# Fitting a nanobody to a DtxR-type domain

The target is an HTH (helix-turn-helix) DtxR-type domain-containing protein from Eubacteriales. The site is a mostly helical surface that includes a short loop.

Target sequence: MELGKSKEDYLKAILILQKKIGNVHSVNVAEYMSVSKASVSVAVKQLRNKGYLVVDESGNLCFSQKGQKLASQVYERYDFLTKLFCQFGVPVEIARKDACLLEHDISNESFERLKCVFA

The binder is a nanobody, with variable loops CDR1, CDR2 and CDR3. Numbering runs sequentially along each chain rather than following an antibody scheme.

Starting binder: QVKLQESGGGLVQPGGSLRLSCASSVPLSRFLYMGWYRQAPGKQRELVAGISLNGITSYADSVKGRFTISRDDAKNTVFLQMNSLTTEDTAVYYCNAADLEDPSIYEYWGQGTQVTVSS

All structures and binding effects here are computed estimates, untested by experiment. Each variant edits the current lead, initially the starting binder, and is compared with it.

## CDR2 and CDR3 along the site

After serine 58 to tyrosine and isoleucine 105 to valine, how well does this binder bind?

Prediction: Probably better than before. In CDR2, Tyr58 keeps serine's contact with target Pro91, and its ring may suit proline's nonpolar face. In CDR3, the shorter Val105 still meets target Lys19 and Lys20 but leaves Tyr75. Neither edit can be credited alone, and both enter the current lead.

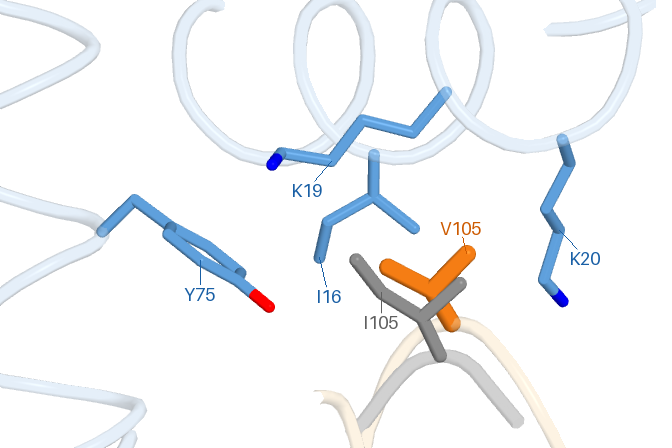
Isoleucine 105 to valine near target Ile16, Lys19, Lys20 and Tyr75, with the old side chain gray, the new one orange and target residues blue. The close-ups each come from a single predicted structure, whose polar contacts are dashed; the description keeps to bonds found in a majority of the models.

Does the variant with asparagine 54 to phenylalanine and tyrosine 58 to phenylalanine bind more tightly than the current lead?

Prediction: No, less tightly. CDR2's Asn54 hydrogen-bonds to the backbone of target Gln87, whereas Phe54 can only rest against that residue. Phe58 stays on target Pro91, and binder Tyr33 gains target Gly89. The lost bond is a plausible cost, though the missing hydroxyl at 58 may also matter.

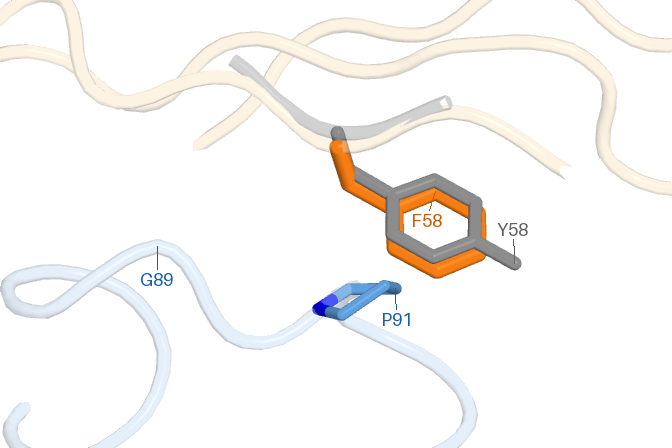
Tyrosine 58 to phenylalanine beside target Gly89 and Pro91.

What's the binding outcome of glutamate 101 to tryptophan with valine 105 to glutamate?

Prediction: A large reduction. The model cannot place this variant reliably. In the current lead, Glu101 bonds through its backbone to target Lys83, and Val105 lies against target Lys19 and Lys20. Lysines might seem to invite glutamate, but their stems are nonpolar. Either that charge or tryptophan's bulk could be responsible.

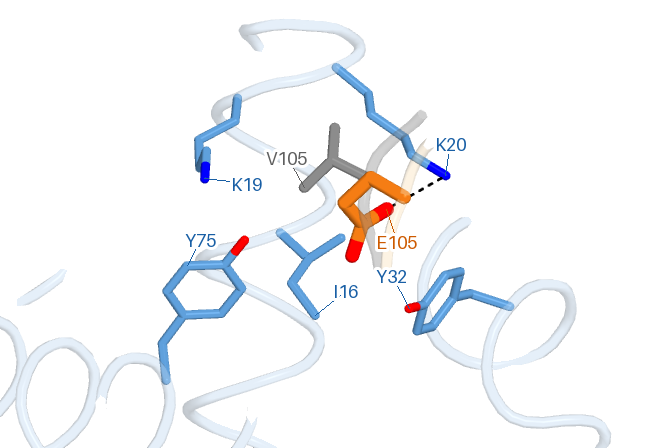
Valine 105 to glutamate amid target Ile16, Lys19, Lys20, Tyr32 and Tyr75.

Estimate whether serine 104 to phenylalanine with glutamate 107 to tyrosine improves, impairs, or maintains binding.

Prediction: Likely impairs it severely. No dependable pose emerges. These CDR3 edits remove Ser104's hydroxyl, at a position hydrogen-bonded to target Tyr78, and the charge behind Glu107's salt bridge with target Arg96. Those losses or crowding by the new rings could explain the result.

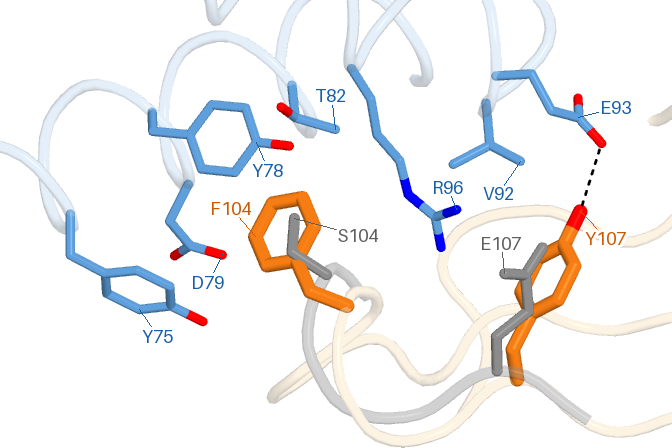
Serine 104 to phenylalanine and glutamate 107 to tyrosine, with target Tyr78, Asp79 and Arg96 among the residues drawn.

## CDR1 and the neighbouring loops

What are leucine 32 to phenylalanine and tyrosine 58 to arginine likely to do to binding?

Prediction: Likely diminish it greatly. The binder's placement becomes uncertain. CDR1's Leu32 sits against target Lys83 and Cys86, where a rigid ring may fit poorly, while arginine puts a charge where Tyr58 meets nonpolar target Pro91. The effects cannot be separated.

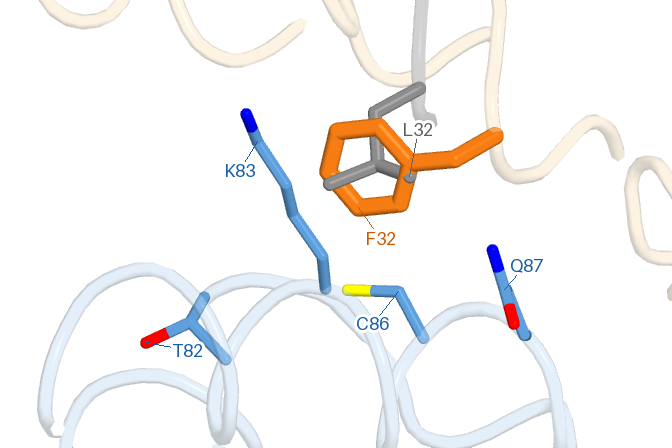
Leucine 32 to phenylalanine near target Thr82, Lys83, Cys86 and Gln87.

After proline 103 to leucine and serine 104 to glycine, how well does this binder bind?

Prediction: Probably far less well than before. The modelled complex is unreliable. In the current lead, Pro103 touches target Lys83 and bonds through its backbone to Arg96, while Ser104 engages target Tyr78. Removing proline and adding glycine both free the backbone, so CDR3 may lose its shape.

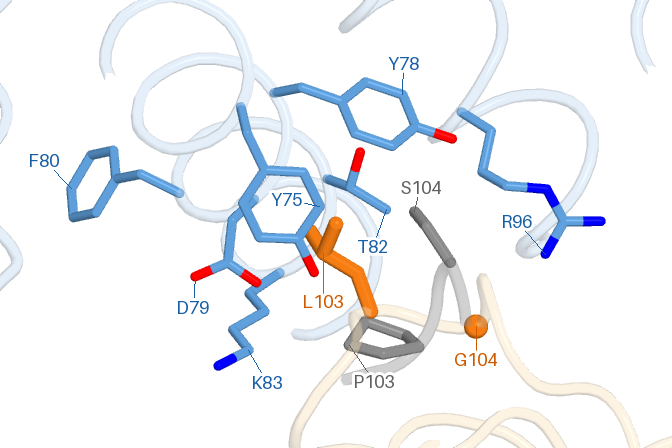
Proline 103 to leucine and serine 104 to glycine, facing target residues including Tyr78, Lys83 and Arg96.

Does the variant with leucine 32 to isoleucine and aspartate 102 to glutamate bind more tightly than the current lead?

Prediction: Yes, more tightly. CDR3's Asp102 hydrogen-bonds to target Tyr75 but sits near the like charge of target Asp79. Glu102, one carbon longer, keeps the bond, escapes that pairing and forms a salt bridge with target Lys19. Ile32 retains target Cys86 and trades Lys83 for Gln87. Nearby, binder Tyr33 shifts from target Val92 to Val90, binder Tyr37 gains target Glu93, and binder Pro103 gains target Thr82. Better charge matching is an attractive explanation, though it is not isolated. Both edits are kept.

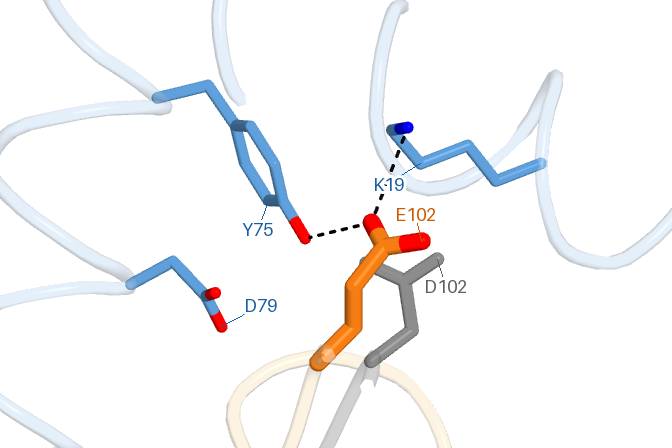
Aspartate 102 to glutamate among target Lys19, Tyr75 and Asp79.

What's the binding outcome of serine 52 to threonine with isoleucine 56 to leucine?

Prediction: A reduction. In CDR2, Ser52 only skims target Cys86, Gln87 and Gly89, whereas Thr52 settles against Gly89. Leu56 keeps isoleucine's contacts with target Phe88 and Gly89. Binder Ile32 gains target Lys83, but binder Asn54 loses its bond to target Gln87 and binder Tyr37 leaves target Glu93. Small changes of shape may thus unseat useful neighbours.

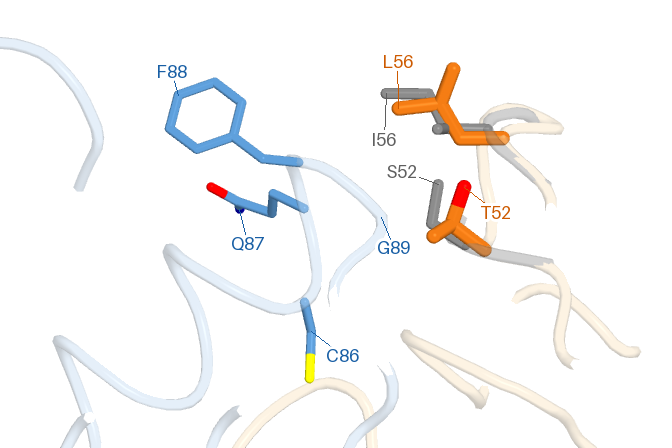
Serine 52 to threonine and isoleucine 56 to leucine along target Cys86, Gln87, Phe88 and Gly89.

Estimate whether isoleucine 32 to alanine improves, impairs, or maintains binding.

Prediction: Likely maintains it. Ile32 contacts target Cys86 and Gln87, while alanine merely grazes Cys86. That packing apparently contributes little, which points toward Glu102 as the source of the earlier gain. The current lead retains isoleucine.

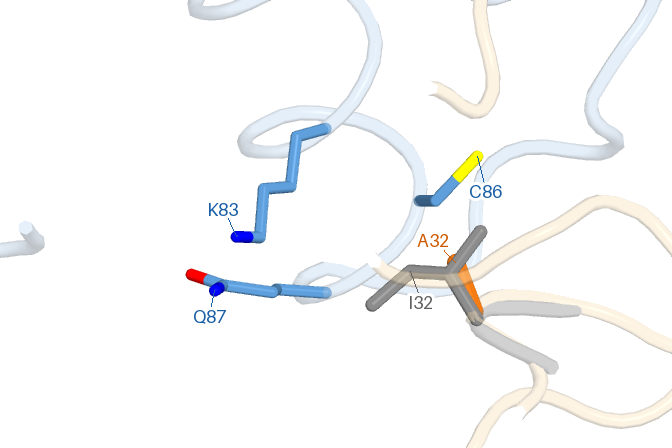
Isoleucine 32 to alanine beside target Lys83, Cys86 and Gln87.

What are asparagine 54 to arginine and proline 103 to arginine likely to do to binding?

Prediction: Likely diminish it sharply. The model finds no convincing arrangement. The edits replace Asn54, which bonds to target Gln87's backbone, and Pro103, which nestles against target Thr82 and Lys83 and bonds to Arg96. Long, positive side chains may disrupt either spot, and Arg103 could be repelled by those basic target residues.

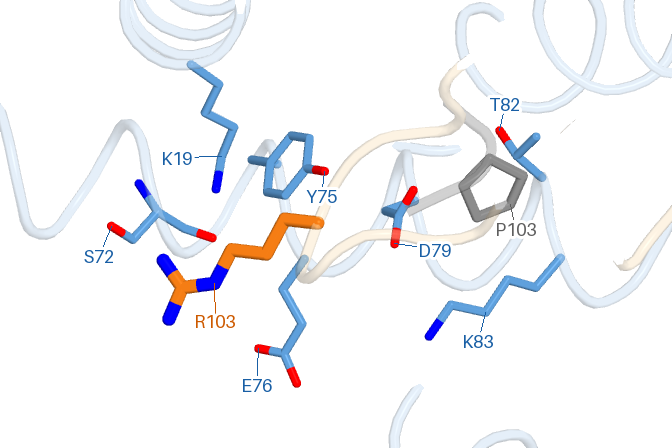
Proline 103 to arginine, overlaid on the earlier design's pose, near target residues including Asp79, Thr82 and Lys83.

After isoleucine 32 to histidine and glutamate 101 to glutamine, how well does this binder bind?

Prediction: Probably much less well than before. His32 touches target Lys83 instead of Cys86 and Gln87, and Gln101 preserves the backbone bond to Lys83. These contacts hardly explain so large a drop. Since alanine is tolerated at 32, an awkward ring or the loss of negative charge near Lys83 seems likelier than lost packing.

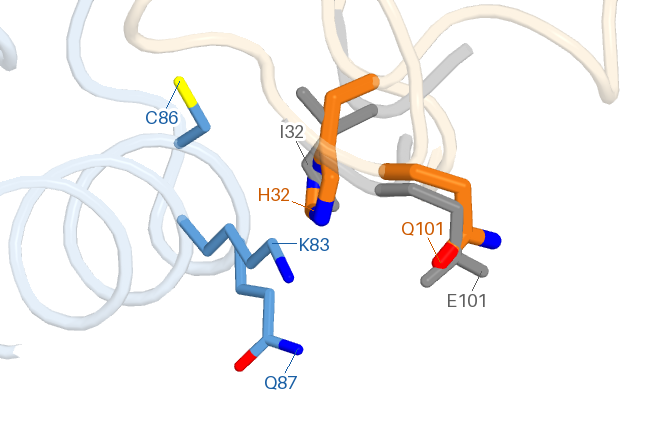
Isoleucine 32 to histidine and glutamate 101 to glutamine near target Lys83, Cys86 and Gln87.

## CDR3 against the helix, CDR2 against the loop

Does the serine 104 to leucine variant bind more tightly than the current lead?

Prediction: Yes, more tightly. In the current lead, Ser104 touches target Tyr78, Asp79 and Thr82 and hydrogen-bonds with Asp79. Leucine gives up that bonding but keeps those neighbours and also reaches Tyr75 and Arg96. Elsewhere, binder Ile32 and Tyr33 regain target Lys83 and Val92, while binder Tyr37, Pro103 and Val105 lose packing with target Glu93, Thr82 and Ile16, respectively. Filling the space beside the target's tyrosines with a nonpolar group apparently outweighs the losses. Leu104 joins the current lead.

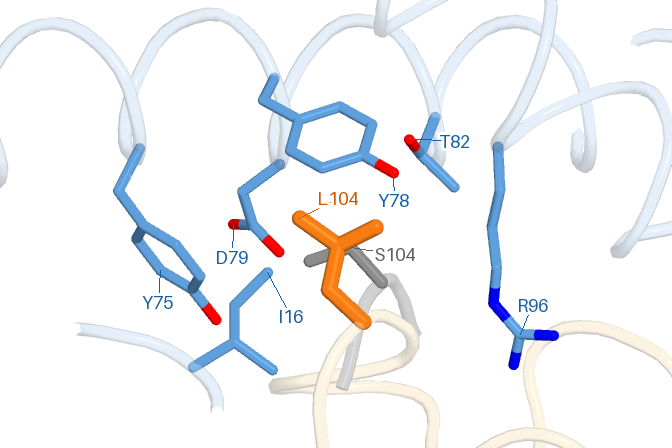
Serine 104 to leucine among target Tyr75, Tyr78, Asp79, Thr82 and Arg96.

What's the binding outcome of tyrosine 58 to asparagine with leucine 104 to aspartate?

Prediction: A steep reduction. Asn58 still touches target Pro91, though without a ring. Asp104 contacts target Tyr75 and Tyr78 and hydrogen-bonds to Tyr75, but loses leucine's reach to Thr82 and Arg96 and brings negative charge close to Asp79. Repulsion and poorer packing may both contribute.

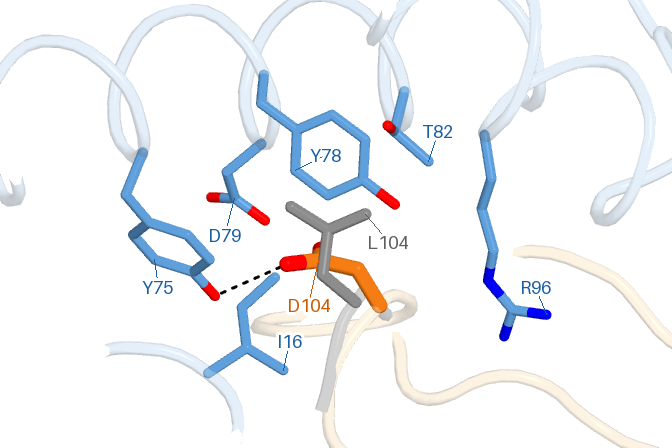
Leucine 104 to aspartate near target Tyr75, Tyr78, Asp79, Thr82 and Arg96.

Estimate whether isoleucine 56 to alanine with leucine 100 to threonine improves, impairs, or maintains binding.

Prediction: Likely impairs it greatly. No trustworthy binding mode is found. Alanine removes most of the side chain that covers target Phe88 and Gly89, while CDR3's Leu100 only brushes target Lys83. It is tempting to blame position 56, but this pair cannot establish that.

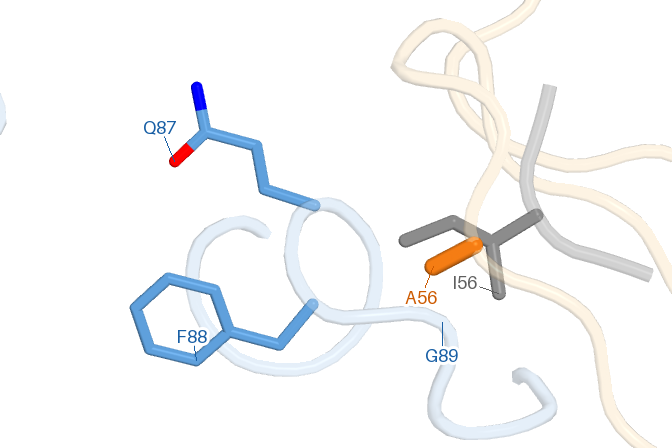
Isoleucine 56 to alanine beside target Gln87, Phe88 and Gly89.

What's leucine 104 to glutamate likely to do to binding?

Prediction: Likely diminish it. Glu104 lies against target Tyr75, Tyr78 and Asp79 and hydrogen-bonds to Tyr75, but no longer meets Thr82 or Arg96. Binder Tyr37, Pro103 and Val105 recover their earlier packing without making up the difference. Like aspartate, glutamate sits near the charge of target Asp79, and this single edit suggests that an acid is a poor substitute here.

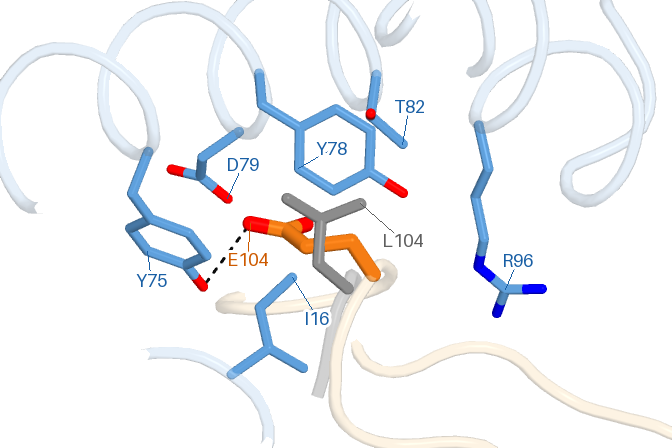
Leucine 104 to glutamate with target Tyr75, Tyr78, Asp79, Thr82 and Arg96.

After tyrosine 58 to phenylalanine and leucine 104 to methionine, how well does this binder bind?

Prediction: Probably far less well than before. Phe58 remains on target Pro91, and Met104 keeps leucine's contacts except target Arg96. So small a change in contacts leaves the drop largely unexplained. Methionine's flexibility may be costly, but Phe58 also appears in an earlier variant predicted to bind less well, so tyrosine's hydroxyl could matter.

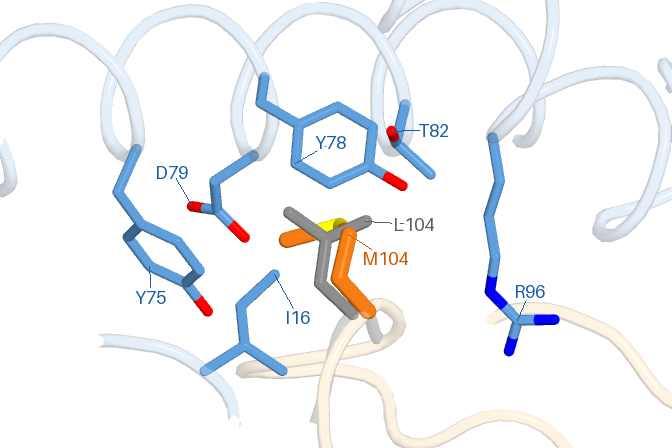
Leucine 104 to methionine near target Tyr75, Tyr78, Asp79, Thr82 and Arg96.

Does the leucine 100 to threonine variant bind more tightly than the current lead?

Prediction: No, far less tightly. Both side chains scarcely reach target Lys83, yet the surroundings change. Binder Tyr37 loses its hydrogen bond to target Glu93, binder Ala98 leaves target Val92, and the backbone bond to Lys83 passes from binder Glu101 to Glu102. Binder Ile32 and Tyr33 gain target Gln87 and Gly89. Leu100 may therefore support the shape of CDR3. Because this edit suffices for a large predicted loss, the earlier pairing says little about alanine at 56.

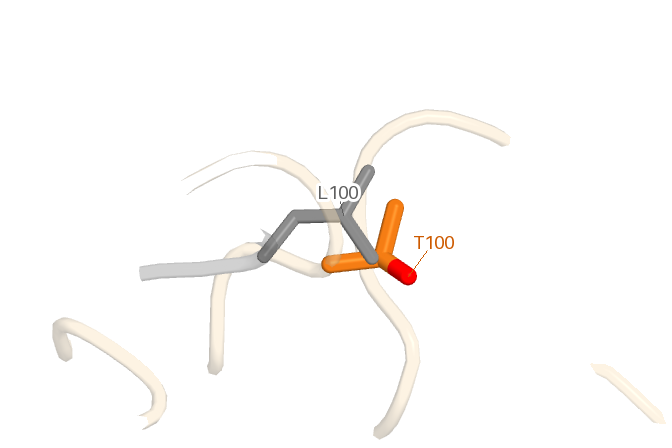
Leucine 100 to threonine, with no target residue close enough to be drawn.

## The whole interface

The best design carries Ile32, Tyr58, Glu102, Leu104 and Val105. It is predicted to bind far better than the starting binder, with a confidently modelled interface.

Final binder: QVKLQESGGGLVQPGGSLRLSCASSVPLSRFIYMGWYRQAPGKQRELVAGISLNGITYYADSVKGRFTISRDDAKNTVFLQMNSLTTEDTAVYYCNAADLEEPLVYEYWGQGTQVTVSS

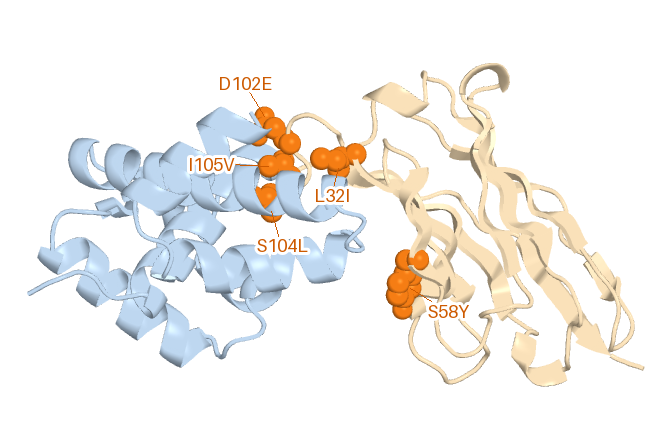
The final complex, with the target pale blue, the binder pale orange and side chains that differ from the start as orange spheres.

The predictions favor a CDR3 that combines nonpolar packing with well-placed charge. The clearest preference is leucine at 104, against target Tyr75, Tyr78 and Thr82. Binder Glu102 pairs with target Lys19, binder Glu107 pairs with target Arg96, and the compact binder Val105 rests by target Lys19 and Lys20. Binder Leu100 and Pro103 appear to hold the loop in shape.

At the target's short loop, the favored binder has tyrosine at 58 against Pro91, isoleucine at 56 over Phe88 and Gly89, and asparagine at 54 bonding to the adjacent Gln87 backbone. Binder position 32 tolerates isoleucine or alanine.

The predictions argue against acids at 104, near target Asp79, and against threonine at 100, however slight that position's direct contact. Variants with rings at 32, or with Tyr58, Glu101 or Pro103 replaced, also fare poorly, though those warnings are less certain because each comes from paired edits.